# Designing a minibinder against Ralstonia methyl-accepting chemotaxis protein III

The target comes from methyl-accepting chemotaxis protein III of Ralstonia, and the starting design is a 93-residue minibinder.

Target: MHEVRTSTGRVSEIVTEIAAASDEQTRGIEQVNVAVAEMGEVTQRNAVLVEEAAAAANSLEEQADLLRNKVSIFKLQ

Starting design: SLLKAALKLADDYQKEVDKDQAGIRKKLAKNRKELEKLIKMVKEGKLEEVIEPLEKLRKDAKKVKKEVKKFAKKAAKDNKEVLKALKEAKANN

The predicted pose of the binder on its target:
């Protein structure tokens, strides 16, 4: 009885520690799952920026060319 | 821990992307403001004074296009590395 009770007590302590470690690992894995989802959102935001920035830079280049051509025509006169 | 290291890498990547995006947006805004200034000078008849600045603005706009391409390549490469690190950390824990 004494030896069995003592061994049962130590098993209970070990099980408790394993459960706490498992909970902490589960929480860490959930944080990784969230981070993976966020990487998808970052990818989408990057794609939007690339499209918008390229269009803006092209528009600026076109407007600058048009203005320069108009100025050049006046200079030839 | 491996999980903690992978999560830090993901956080650092997001901060770096945000910084790079802010820089690109700032340069686009600066270039647009310069174009507006030069358009006003042309309307005021200051034609000789805008020739050289217009050529510079065109070059600056091309530089932003190249910077955007470089950002896209680097961000995509780093995204794959972060995802790989996250997957490996998850698999090993």
């Amino acid at each position: 009885m004494h030896e069995v009770r003592t061994s049962t007590g130590r098993v209970s302590e070990i099980v408790t520690e394993i459960a706490a470690a498992s909970d902490e690992q589960t929480r860490g894995i959930e944080q990784v799952n969230v981070a993976v989802a966020e990487m998808g959102e970052v990818t989408q935001r990057n794609a939007v920026l690339v499209e918008e920035a390229a269009a803006a830079a092209n528009s600026l280049e076109e407007q600058a060319d048009l203005l320069r051509n108009k100025v050049s025509i006046f200079k030839l006169q | 821990s491996l999980l903690k290291a992978a999560l830090k890498l993901a956080d650092d990547y997001q901060k770096e992307v945000d910084k790079d995006q802010a820089g690109i947006r700032k340069k686009l805004a600066k270039n647009r403001k310069e174009l507006e200034k030069l358009i006003k000078m042309v309307k005021e008849g200051k034609l000789e004074e805008v020739i050289e600045p217009l050529e510079k603005l065109r070059k600056d706009a091309k530089k932003v296009k190249k910077e955007v391409k470089k950002f896209a390549k680097k961000a995509a490469k780093d995204n794959k590395e972060v995802l790989k690190a996250l997957k490996e950390a998850k698999a090993n824990n």

The binder lays two helices along a long helical stretch of the target, from target Q25 to K75. Nonpolar side chains meet target residues such as V32, M39, L49, L60 and L67, with hydrogen bonds and salt bridges among them. Every structure and outcome here is a computer prediction, not a measurement. All substitutions are in the binder.

## 1. L3V and E48R

Problem: Is the candidate with L3V and E48R predicted to retain less affinity than the starting design?

Solution: No, it is predicted to hold more. In the first helix, binder L3 touches target G28, while the shorter, branched V3 also reaches target V32. In the second, binder E48 gives up its salt bridge to target K75, and R48 finds no stable partner. Better packing may explain the gain, but the effects are not separated. Both substitutions carry forward.

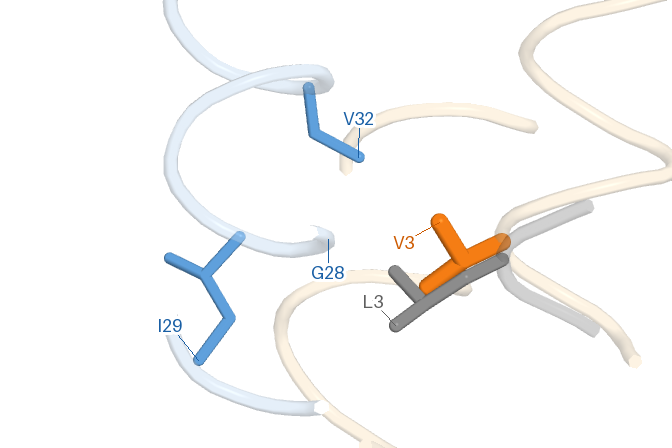
L3V beside target G28, I29 and V32, with the old side chain gray, the new one orange and target residues blue. The close-ups each come from a single predicted structure, whose polar contacts are dashed; the text follows the consensus of the predictions, so the two can differ.

## 2. L54R and F71N

Problem: Do L54R and F71N strengthen the binder's modelled hold on the target?

Solution: No, predicted binding gets far weaker. In the best design so far, second-helix L54 lies against target A64, L67 and R68, and binder F71 covers target N46, L49 and V50. The candidate cannot be placed reliably, so its contacts are unknown. Putting charged and polar groups on largely nonpolar patches is a plausible cause. Neither substitution stays.

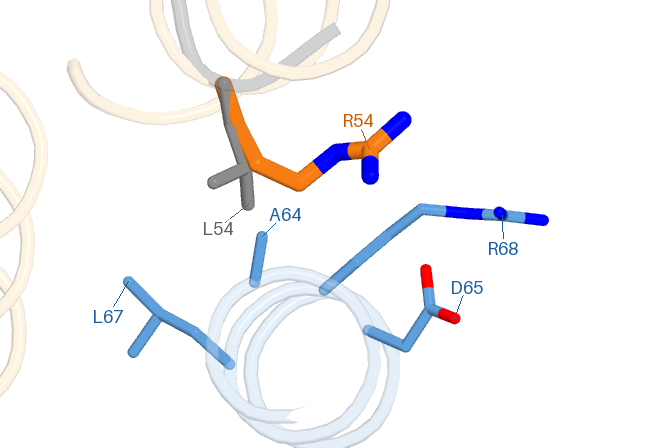
L54R near target A64, D65, L67 and R68, with the candidate laid onto the earlier design's pose.

## 3. Q21R

Problem: Does Q21R compromise predicted recognition of the target?

Solution: No, predicted recognition improves. First-helix Q21 hydrogen-bonds to target N46 and rests on L49. Arginine keeps both contacts and also packs against target R45. The added packing from its longer side chain apparently outweighs the nearby like charge. Q21R joins the best design so far.

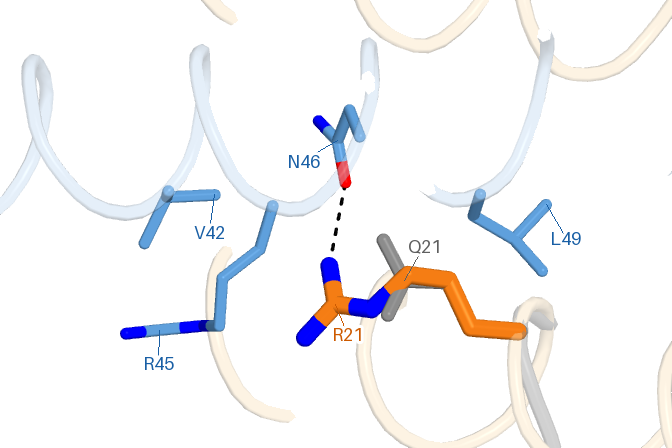
Q21R among target V42, R45, N46 and L49.

## 4. F71Y and K90E

Problem: Could you check whether F71Y with K90E gives the target a stronger predicted partner?

Solution: No, a much weaker one. Binder Y71 adds a hydrogen bond to target N46 but loses phenylalanine's contact with V50, and binder R21 loses its own bond to N46. Near the binder's end, K90 packs against target I29 and V32 and hydrogen-bonds to N33, whereas the shorter E90 only grazes V32 and N33. Either loss could matter, and both substitutions are dropped.

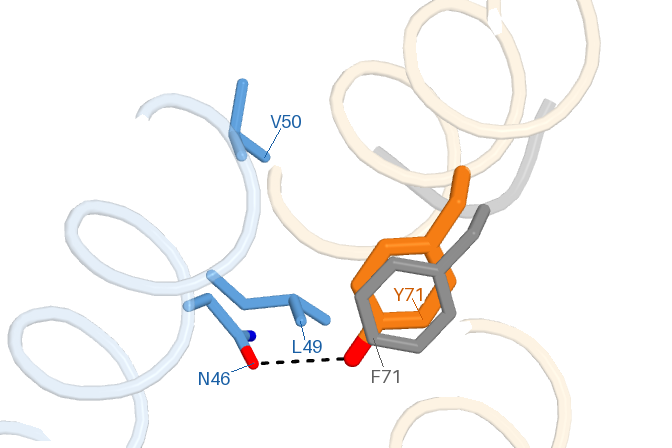
F71Y beside target N46, L49 and V50.

## 5. L54F

Problem: Should we expect L54F to leave binding intact or change it?

Solution: Expect a change for the worse. Binder F54 still meets target A64 and L67 but loses leucine's contact with R68, and packing shifts elsewhere along the interface. Since phenylalanine is also nonpolar, the site seems to depend on shape as well as hydrophobicity. Leucine stays.

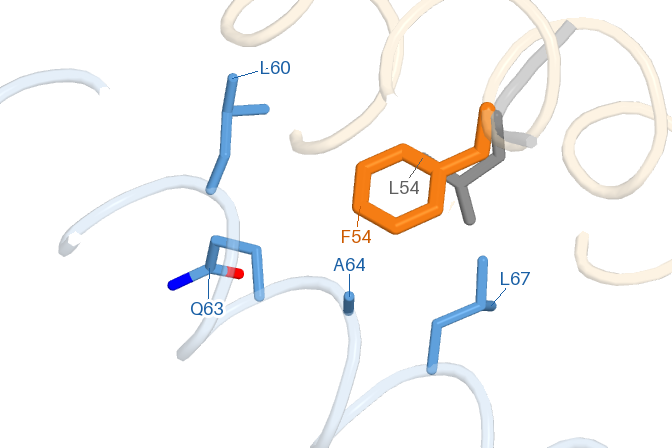
L54F near target L60, Q63, A64 and L67, with the old binder laid onto the new pose.

## 6. V17S and E55D

Problem: Does the candidate with V17S and E55D retain less predicted affinity than the best design so far?

Solution: No, it holds more in the prediction. First-helix V17 hardly reaches target V42 and N46, while serine's hydroxyl hydrogen-bonds to N46. On the second helix, D55 preserves the salt bridge from binder E55 to target R68 and adds packing against it. Either could contribute, and both carry forward.

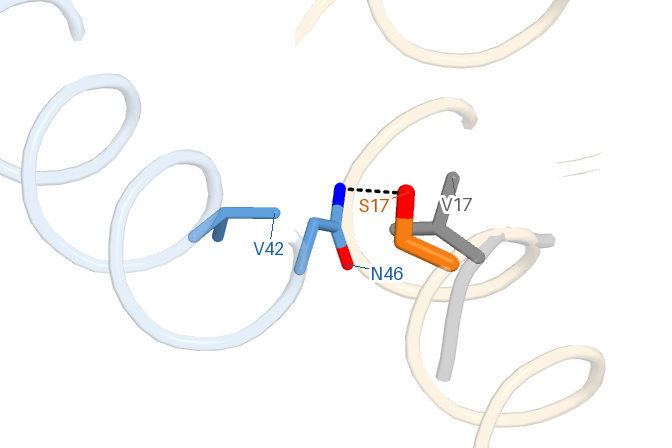
V17S near target V42 and N46.

## 7. A10I

Problem: Is A10I predicted to strengthen the binder's grip?

Solution: No, predicted binding stays roughly where it was. First-helix A10 only brushes target A35 and M39. The larger isoleucine settles against A35, but binder L86 loses contact with that same residue, so one contact may simply replace another. Alanine remains.

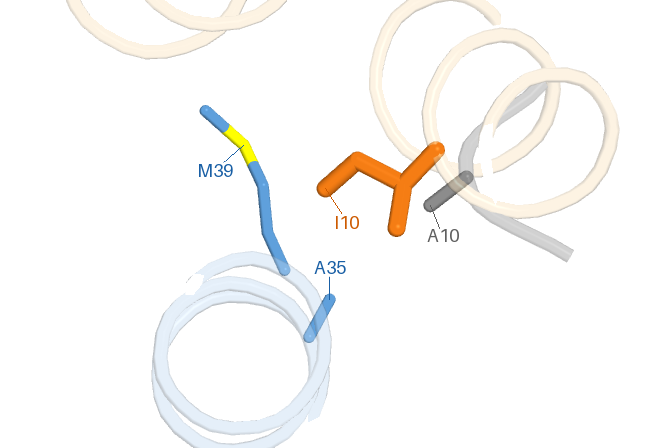
A10I beside target A35 and M39.

## 8. A61N and N79Q

Problem: Do A61N and N79Q compromise recognition in the model?

Solution: No, predicted recognition is essentially unaffected. In the second helix, binder A61 touches target E61, whereas N61 meets target L60 and hydrogen-bonds to the backbone of A57. Further along, binder N79 touches target M39 and hydrogen-bonds to T43, while the longer Q79 merely rests on T43. Gains and losses may cancel. Neither is kept.

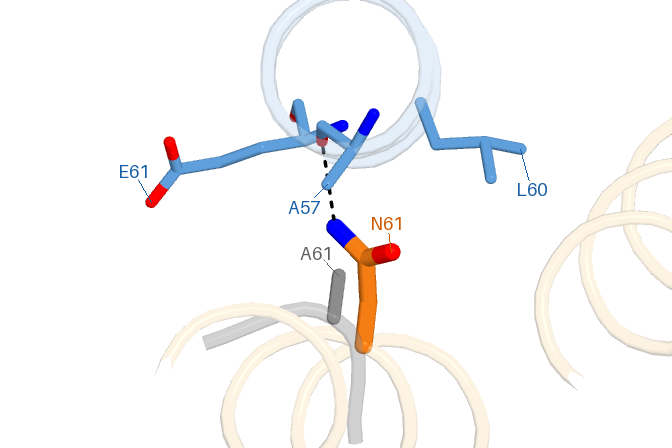
A61N near target A57, L60 and E61.

## 9. D55N and N93D

Problem: Can you tell whether D55N with N93D makes a stronger predicted partner for the target?

Solution: It makes an equivalent one. Neutral N55 keeps the binder against target R68, with a hydrogen bond replacing the salt bridge, so the charge may be dispensable. At the binder's tip, N93 packs on target Q25 and hydrogen-bonds to its backbone, while D93 links to Q25 only through a backbone hydrogen bond. Neither is adopted.

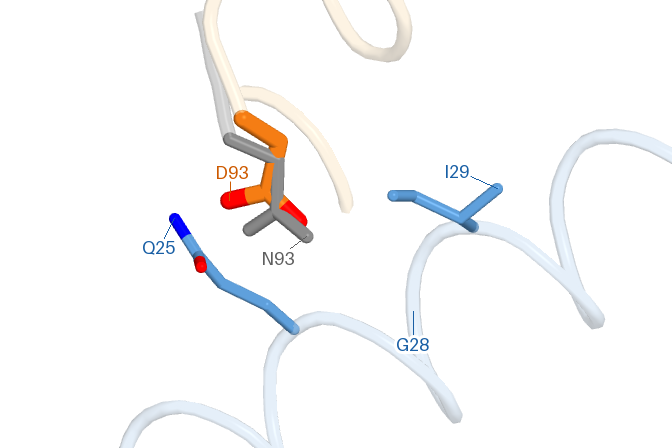
N93D near target Q25, G28 and I29.

## 10. R58Y and A72F

Problem: Should we expect binding to stay intact with R58Y and A72F, or to change?

Solution: It is predicted to change for the worse. Second-helix R58 touches target A64 and forms a salt bridge with D65. Tyrosine lies against target E61 and D65 but cannot pair charges. Binder F72 keeps alanine's contact with target V50 and extends to N46, while binder S17 loses its hydrogen bond there. Lost charge pairing or crowding could be responsible. Both are dropped.

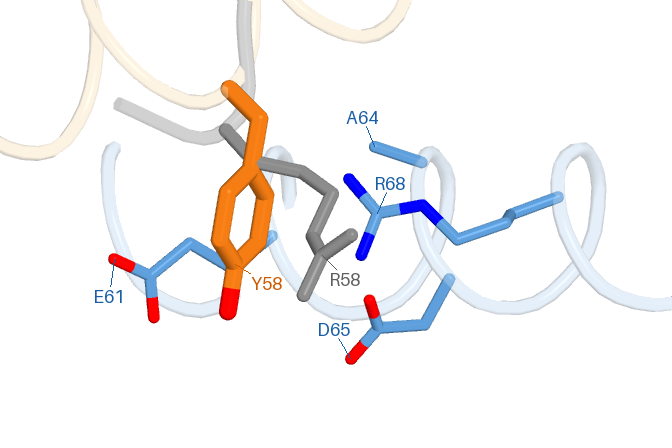
R58Y among target E61, A64, D65 and R68.

## 11. Q14I and K65G

Problem: Do Q14I and K65G leave the binder with less predicted affinity?

Solution: No, it retains about the same. First-helix I14 replaces glutamine's hydrogen bond to target E38 with packing and still touches V42. Second-helix G65 barely reaches target A57, giving up lysine's hydrogen bond to N58 and salt bridge to E61. The contacts do not explain why so much can go at so little cost. Neither carries forward.

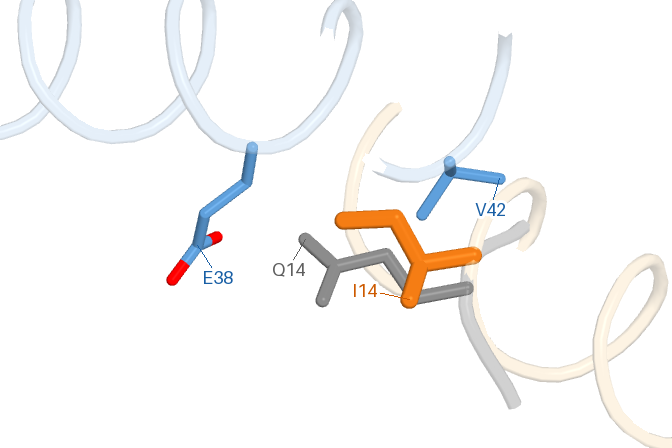
Q14I beside target E38 and V42.

## 12. L35Q and K62H

Problem: Do L35Q and K62H tighten the modelled hold on the target?

Solution: No, predicted binding hardly moves. First-helix L35 packs against target L60 and Q63; glutamine keeps L60 and hydrogen-bonds to Q63. Second-helix H62 trades lysine's salt bridge to target E61 for a hydrogen bond. Binder R58 also loses its bridge to target D65, which suggests that bridge alone is not decisive. The best design so far stands.

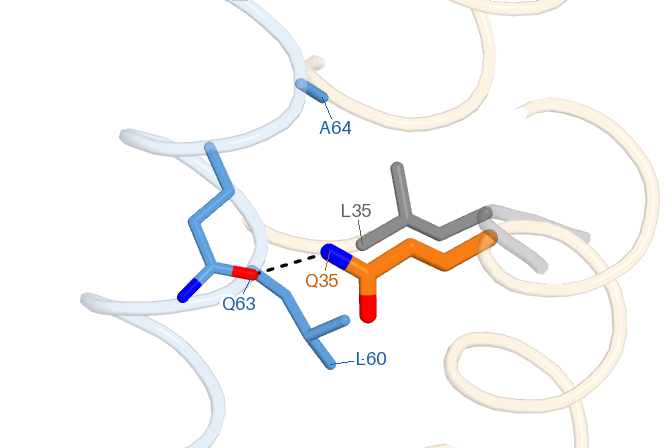
L35Q near target L60, Q63 and A64.

## 13. R48E and N79Q

Problem: Is recognition predicted to suffer with R48E and N79Q?

Solution: No, it is predicted to be about the same. Binder E48 restores the salt bridge to target K75 that R48 lacks, while binder Q79 again gives up the hydrogen bond to target T43 and the contact with M39. Unless these offset each other, the charge at binder position 48 seems to matter little. Neither is kept.

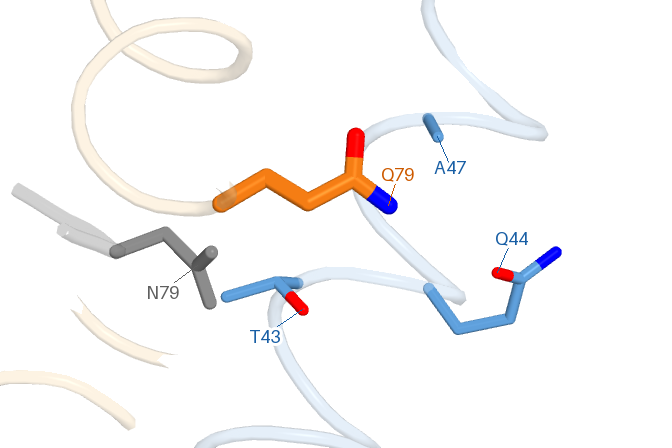
N79Q near target T43, Q44 and A47, with the old binder laid onto the new pose.

## 14. F71I

Problem: Would you check whether F71I offers the target a stronger predicted partner?

Solution: It offers a weaker one. Binder F71 spans target N46, L49 and V50, but isoleucine makes no lasting contact, and binder Y13 loses its hydrogen bond to N46. Together with the asparagine and tyrosine candidates, this suggests a need for a broad ring without a polar tip, though only isoleucine is tested alone. Phenylalanine stays.

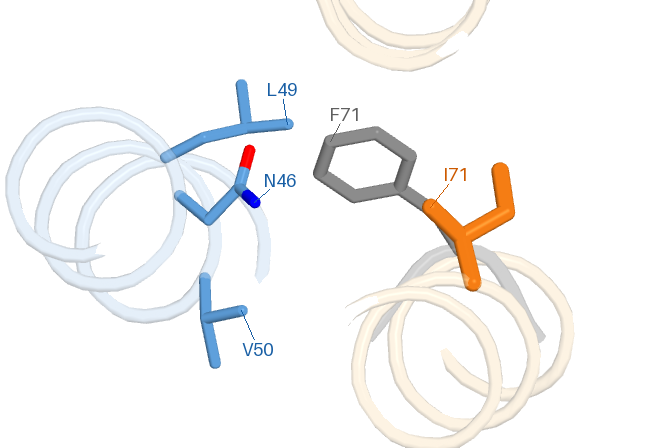
F71I beside target N46, L49 and V50.

## 15. L7Y and A10S

Problem: Should we expect L7Y and A10S to preserve binding or alter it?

Solution: Expect it to remain intact. First-helix L7 rests on target Q31 and V32, while tyrosine rests on Q31 and A35, exchanging one small nonpolar neighbor for another. Binder S10, like alanine, only skims target A35 and M39. This stretch appears tolerant, and neither substitution is adopted.

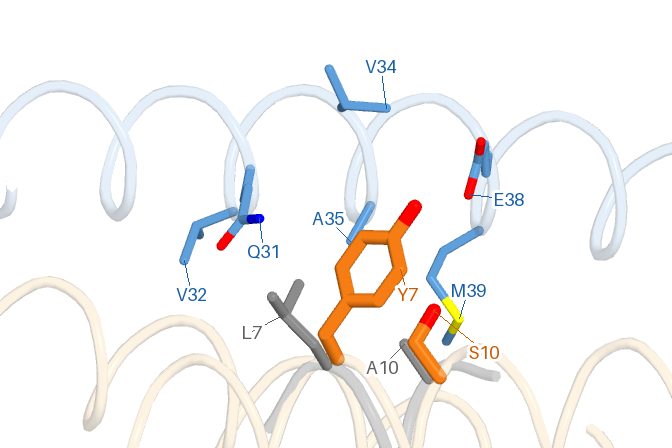
L7Y and A10S near target Q31, V32, V34, A35, E38 and M39.

## 16. Y13F and Q14F

Problem: Is the candidate with Y13F and Q14F expected to retain less affinity?

Solution: No, its predicted affinity is much the same. Lacking a hydroxyl, first-helix F13 loses the hydrogen bond to target N46 but still covers M39 and V42. Binder F14 replaces glutamine's hydrogen bond to target E38 with packing across E38, M39 and V42. Added nonpolar contact may balance the lost bonds. Neither carries forward.

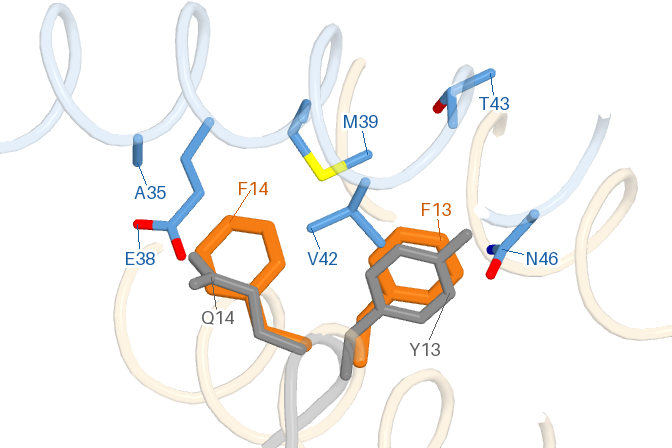
Y13F and Q14F among target A35, E38, M39, V42, T43 and N46.

## 17. I39W and N93L

Problem: Do I39W and N93L strengthen predicted binding?

Solution: No, it stays about level. First-helix I39 scarcely meets target L67, and the bulkier tryptophan packs against it. At the binder's tip, L93 trades packing on target Q25 for G28 and I29 and has a backbone hydrogen bond to Q25, while binder K90 loses I29. Extra bulk brings no evident net benefit, and neither substitution is kept.

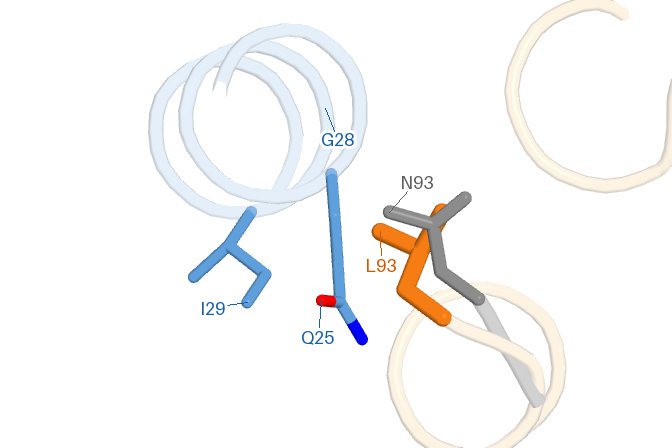
N93L beside target Q25, G28 and I29.

## The resulting design

The best design overall is candidate 6, carrying L3V, V17S, Q21R, E48R and E55D. It is predicted to bind far better than the start, with a confidently modelled interface.

Final design: SLVKAALKLADDYQKESDKDRAGIRKKLAKNRKELEKLIKMVKEGKLREVIEPLDKLRKDAKKVKKEVKKFAKKAAKDNKEVLKALKEAKANN

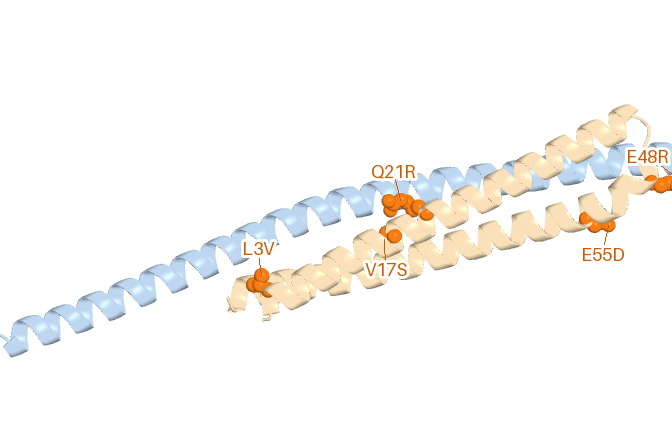
The final complex, with the target pale blue, the binder pale orange and side chains that differ from the start as orange spheres.

## What this target wants from a binder

The predictions favor well-fitted nonpolar side chains along the target's helical surface. The clearest cases are binder L54 against target A64, L67 and R68, and binder F71 across target N46, L49 and V50. Binder L28, L47, I51, V68, L83 and L86 extend this packing, though no candidate tests them.

Near target N46, the predictions favor arginine at binder position 21, which combines a hydrogen bond with packing and is the only gain traced to a single substitution. Small, polar S17 and branched V3 also appear favorable, though each arrives with a second change.

The predictions argue against phenylalanine at binder position 54 and isoleucine at 71, and against the pairs L54R with F71N, F71Y with K90E, and R58Y with A72F. Binder positions 7, 10, 14, 35, 48, 79 and 93 look tolerant of the changes tried. An extra contact or salt bridge does not guarantee better predicted binding, so the favored approach is to preserve the fitted packing and add polar contacts that leave it undisturbed.